Engineer: The target is the doublecortin domain-containing protein from Rozella allomycis.

Target sequence: MPPSDVFSRLTNTSTYTGTHKEKLNALKKAEKPISIILFRNGDKNDQGYKLMVKNFRTFDQVLRCATENVKLITGPVKKIYKSDLKTRIRSIDEFQDGECYLCCSGEAPNPGRLPTAMKVENQ

Starting minibinder: SRRAFERTIDEFMDYLERGRDPDHYAELTYRIVNGLTDREYRELYRLSRAYRADPAGGREPLRRFLLRVRRARAQ

Analyst: All structures and outcomes here are computed predictions, with no experimental measurement behind them.

Engineer: The first trial puts isoleucine in place of Val33, on the binder's second helix. What happens?

Analyst: It is predicted to bind more tightly. Valine only grazes the target's Gly42 and Arg113, whereas isoleucine rests against Arg113, so its extra carbon probably closes a small gap. This design becomes the parent sequence, the one that further mutations build on and are compared with.

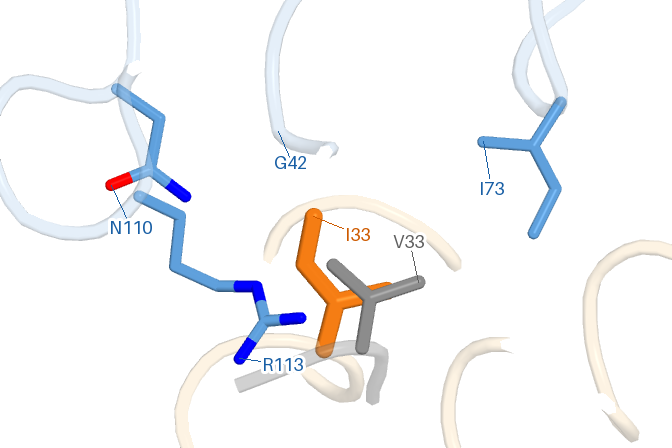
Isoleucine (orange) in place of Val33 (gray), with target residues Gly42, Ile73, Asn110 and Arg113 in blue. Each close-up shows one of several predicted models, with close polar atoms joined by dashes; some don't hold up in repeat predictions, and the text doesn't count them.

Engineer: What about isoleucine in place of Tyr41, on the binder's third helix?

Analyst: That ranks far worse, and Tyr41 stays. The tyrosine lies against the target's Gly42, Asp43 and Arg113. With isoleucine, no reliable bound arrangement emerges, which suggests that a short, branched side chain cannot stand in for the broad ring and its hydroxyl.

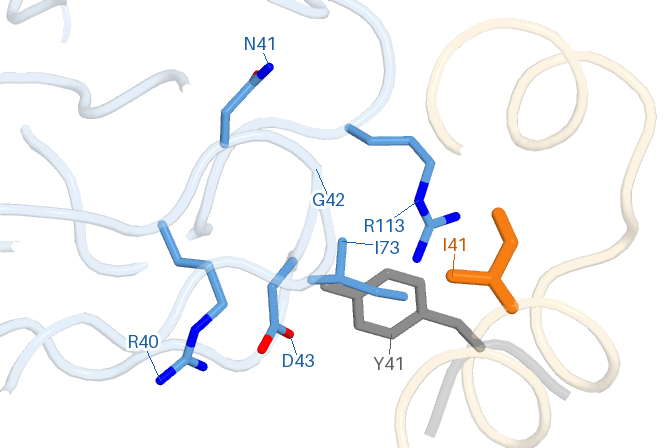
Isoleucine in place of Tyr41, near target Gly42, Asp43 and Arg113.

Engineer: And phenylalanine in place of Tyr30, glutamine in place of Leu36 and tyrosine in place of Arg52?

Analyst: Together they make a poorer predicted binder, so none is kept. Phe30 still meets the target's Glu107 and Asn110 and adds Asn41 and Gly42. Gln36, in a binder loop, loses leucine's faint contact with target Arg113, while Tyr52 sits on target Gly75 as arginine does. These contacts don't clearly explain the decline.

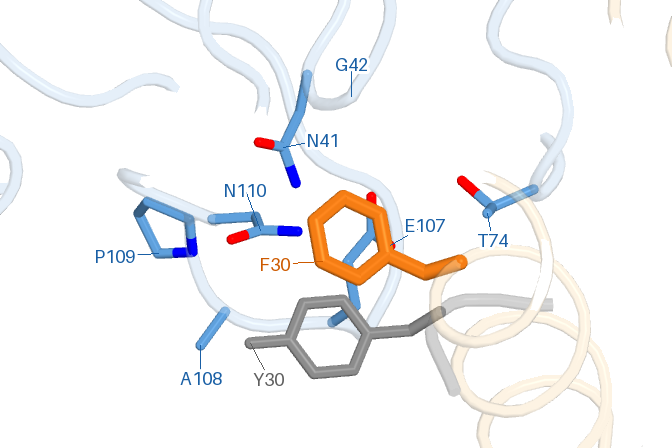
Phenylalanine in place of Tyr30, near target Asn41, Gly42, Glu107 and Asn110.

Engineer: How does tyrosine in place of Asn34 fare, on the second helix?

Analyst: It is predicted to diminish binding and is dropped. Asparagine's hydrogen bond to target Asn110 gives way to simple packing, and the binder's Ile33 loses its contact with target Arg113. A small amide seems to fit here better than a bulky ring.

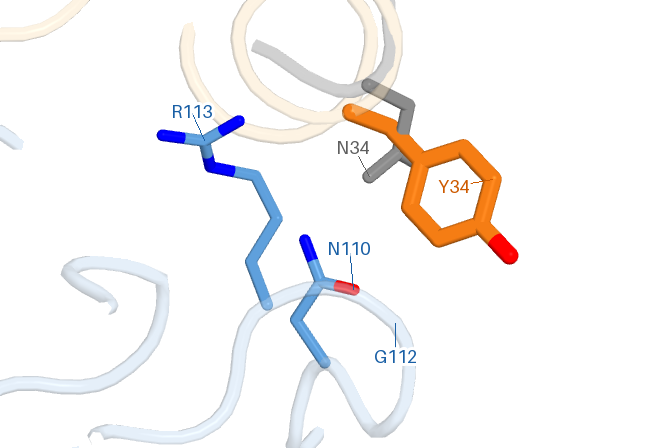
Tyrosine in place of Asn34, beside target Asn110, Gly112 and Arg113.

Engineer: On the third helix, what about aspartate in place of Arg42, serine in place of Arg49 and glutamine in place of Arg52?

Analyst: This trial ranks worse, leaving the parent sequence unchanged. Asp42 hydrogen-bonds to target Asn45, which arginine only brushes, but brings negative charge close to target Asp43. Ser49 gives up arginine's packing against target Lys71, and Gln52 trades target Gly75 for a hydrogen bond to the Ile73 backbone. Repulsion or lost packing may outweigh the new bonds, though no mutation is isolated.

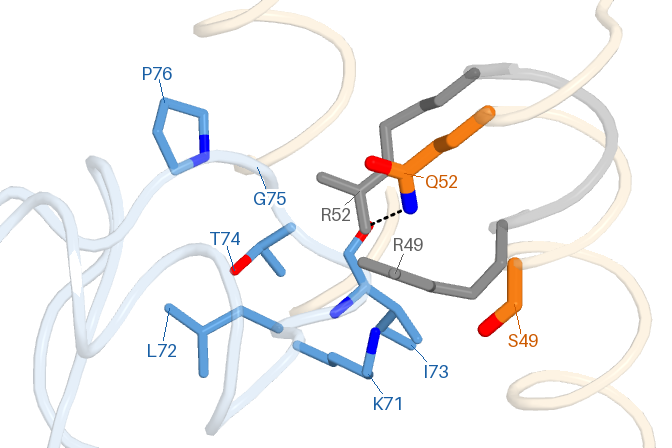
Glutamine in place of Arg52 and serine in place of Arg49, along target Lys71 to Pro76.

Engineer: What does isoleucine in place of the binder's Tyr45 do?

Analyst: The design is predicted to bind far more weakly, so Tyr45 remains. From the third helix, tyrosine leans on the target's Arg40 and Ile73 and hydrogen-bonds to the Lys71 backbone. The isoleucine variant yields no dependable complex, plausibly because it lacks both the ring and the hydroxyl.

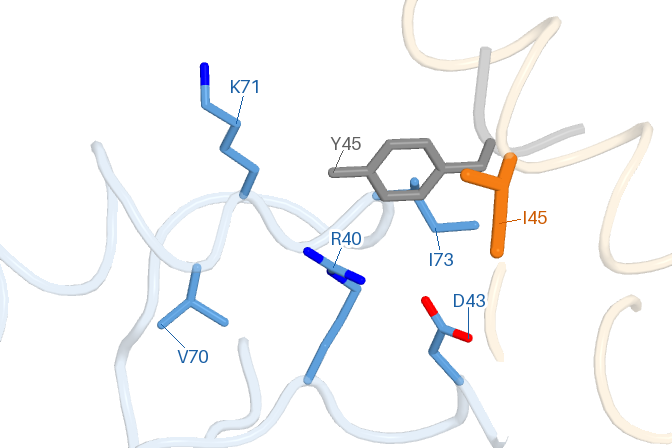
Isoleucine in place of Tyr45, near target Arg40, Lys71 and Ile73.

Engineer: And glutamine in place of Tyr30, on the second helix?

Analyst: That is a far better predicted binder, and Gln30 joins the parent sequence. It keeps tyrosine's contacts with the target's Glu107 and Asn110 and adds hydrogen bonds to Asn41 and the Ala108 backbone. A flexible amide, able to donate and accept such bonds, appears to suit these polar loops. Elsewhere, binder Ala26 reaches target Gly106, and binder Arg49 bonds to the backbone of target Leu72.

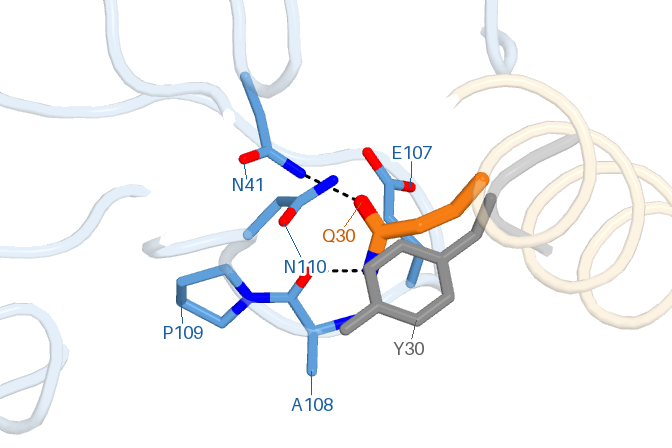
Glutamine in place of Tyr30, among target Asn41, Glu107, Ala108 and Asn110.

Engineer: Next, isoleucine in place of Asp23, glutamate in place of Tyr45 and isoleucine in place of Arg49?

Analyst: Predicted binding is weaker, and the set is discarded. Ile23 cannot keep aspartate's salt bridge to target Lys78. Glu45 forms one with target Arg40 and still touches Ile73, but loses the bond to the Lys71 backbone. Ile49 has no lasting hold on the target. The new charge pair apparently fails to repay the combined losses.

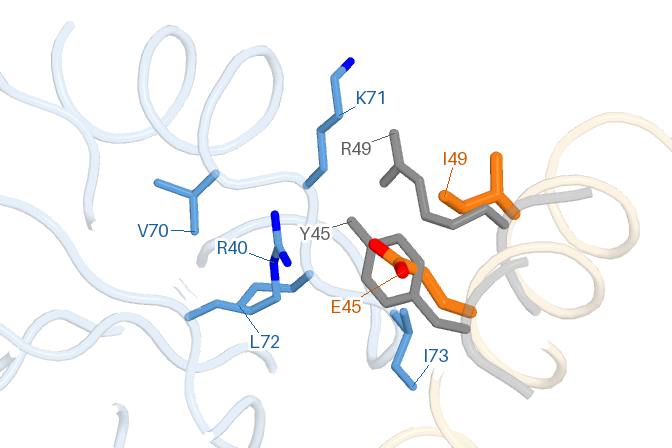
Glutamate in place of Tyr45 and isoleucine in place of Arg49, near target Arg40, Lys71, Leu72 and Ile73.

Engineer: How about histidine in place of the binder's Tyr41?

Analyst: It ranks far worse and is not kept. Tyrosine covers the target's Gly42 and Asp43 and hydrogen-bonds to Asp43, while histidine merely touches Asp43. Its smaller ring probably lacks the reach, and a new backbone bond from binder Leu36 to target Arg113 doesn't compensate.

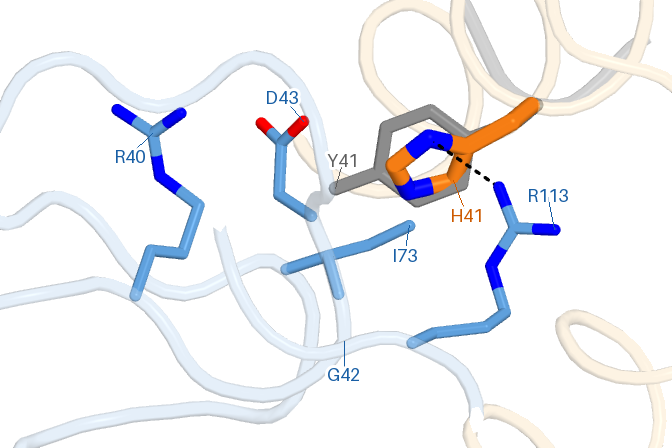
Histidine in place of Tyr41, near target Gly42, Asp43 and Arg113.

Engineer: What comes of leucine in place of Gln30, arginine in place of Leu44 and threonine in place of Arg49?

Analyst: A much poorer predicted binder, so the parent sequence stands. Leu30 retains the packing but cannot make glutamine's hydrogen bonds to target Asn41 and Ala108. Arg44 hardly reaches target Ile73, where leucine makes a hydrophobic contact, and Thr49 lets go of target Lys71 and Leu72. Binder Ile33 also parts from target Arg113. Any of these losses could contribute.

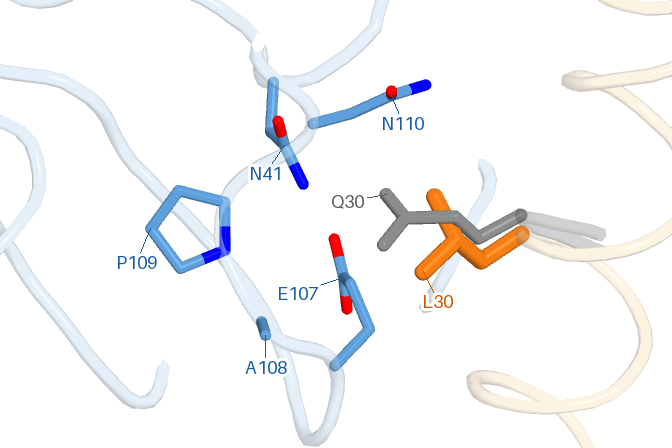
Leucine in place of Gln30, among target Asn41, Glu107, Ala108 and Asn110.

Engineer: And phenylalanine in place of Tyr25, asparagine in place of Ser48 and leucine in place of Arg52?

Analyst: The combination is predicted to boost binding, and all three carry forward. Phe25 and Leu52 preserve their predecessors' contacts with target Thr74 and Gly75, respectively. Asn48 lies against target Ile73 like serine, but also bonds to its backbone. The longer amide may help, although the credit belongs to the set.

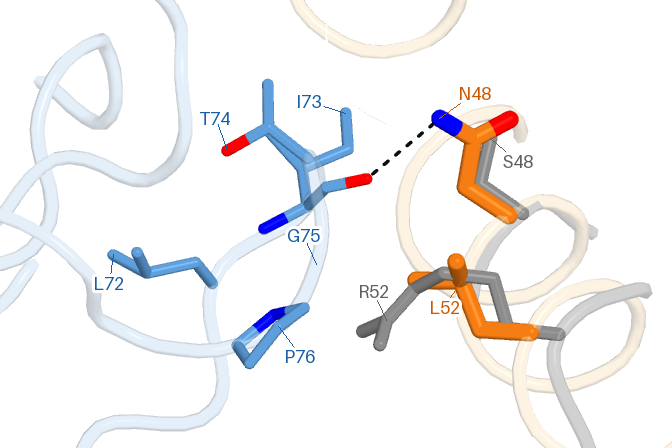
Leucine in place of Arg52 and asparagine in place of Ser48, along target Leu72 to Pro76.

Engineer: On the second helix, what about asparagine in place of Asp23, glutamine in place of Ala26 and asparagine in place of Gln30?

Analyst: They rank about the same and are not adopted. Asn23 forfeits the salt bridge to target Lys78, while Gln26 gains hydrogen bonds to target Ser105 and the Gly106 backbone. Asn30 keeps glutamine's partners and also bonds to target Asn110. Gains and losses may cancel.

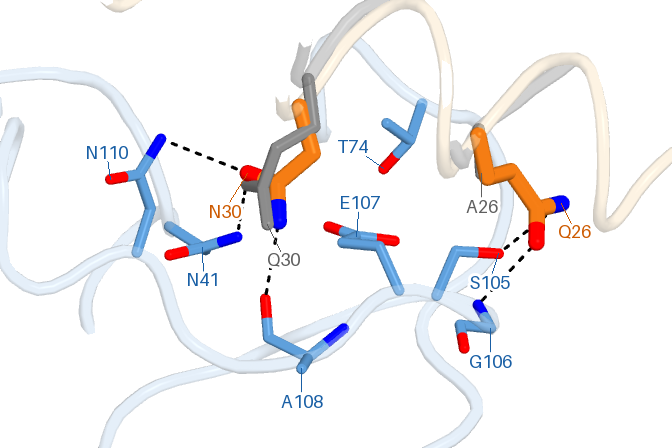
Asparagine in place of Gln30 and glutamine in place of Ala26, near target Asn41, Ser105, Gly106 and Asn110.

Engineer: What about methionine in place of Leu44, on the third helix?

Analyst: Predicted binding is essentially unchanged, and Leu44 stays. Methionine touches target Ile73 more lightly than leucine does, and binder Gln30 rearranges its hydrogen bonds. The position seems to tolerate another hydrophobic side chain.

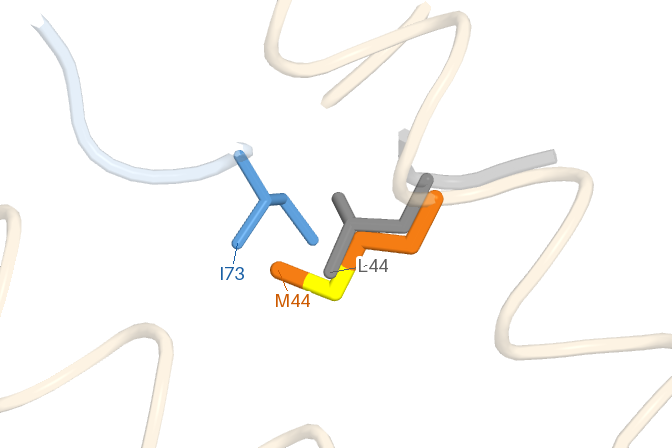
Methionine in place of Leu44, beside target Ile73.

Engineer: And alanine in place of Leu52, farther along that helix?

Analyst: It ranks about level with the parent sequence, which keeps leucine. Alanine loses the contact with target Gly75, so that contact probably contributes little.

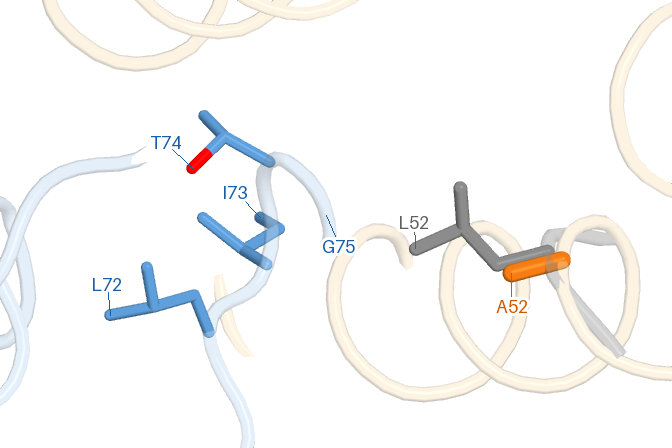
Alanine in place of Leu52, along target Leu72 to Gly75.

Engineer: How does alanine in place of Glu11 do, on the binder's first helix?

Analyst: It makes no real difference to predicted binding, and Glu11 remains. Neither side chain consistently touches the target, which likely explains the result.

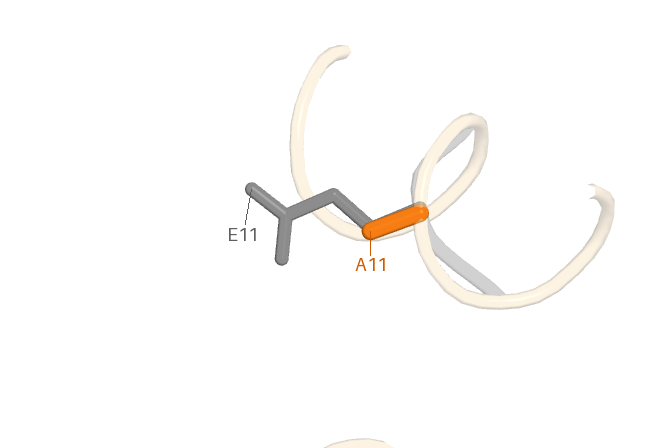
Alanine in place of Glu11, with no target residue close enough to draw.

Engineer: What about isoleucine in place of Thr29, methionine in place of Asn48 and alanine in place of Arg49?

Analyst: That design is predicted to bind more weakly and is set aside. Ile29 meets target Ile73 and Thr74 just as threonine does, but Met48 and Ala49 lose the hydrogen bonds to the target backbone at Ile73 and Leu72. Those losses may outweigh gains elsewhere, including a salt bridge from binder Asp38 to target Arg113.

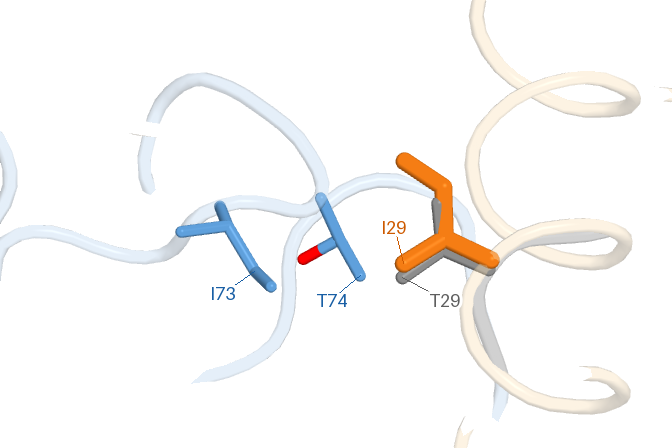
Isoleucine in place of Thr29, beside target Ile73 and Thr74.

Engineer: Which design is best overall?

Analyst: The one carrying Phe25, Gln30, Ile33, Asn48 and Leu52. It ranks far better than the start, and its interface is predicted with confidence.

Its sequence: SRRAFERTIDEFMDYLERGRDPDHFAELTQRIINGLTDREYRELYRLNRAYLADPAGGREPLRRFLLRVRRARAQ

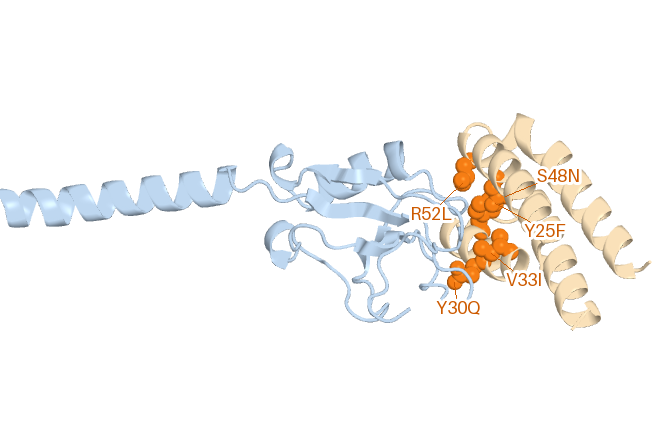
The final complex, with the target pale blue, the binder pale orange and side chains that differ from the start as orange spheres.

Engineer: So what does this target want from a binder?

Analyst: The predictions favor two helices laid against a site made mostly of loops, combining packing with hydrogen bonds to exposed backbone. Single mutations give the clearest guidance: tyrosines at binder positions 41 and 45, glutamine at 30, isoleucine at 33 and asparagine at 34.

Combined mutations suggest, less firmly, aspartate at 23 facing target Lys78, a hydrophobic residue at 44 against target Ile73, and Asn48 and Arg49 bonding to the target backbone. Every trial replacing Arg49 ranks worse, despite its like charge near target Lys71, though none changes it alone. Binder positions 11 and 52 tolerate alanine.

The predictions argue against shrinking either key tyrosine, placing a bulky ring at 30 or 34, and probably against exchanging hydrogen-bonding side chains at the interface for purely hydrophobic ones.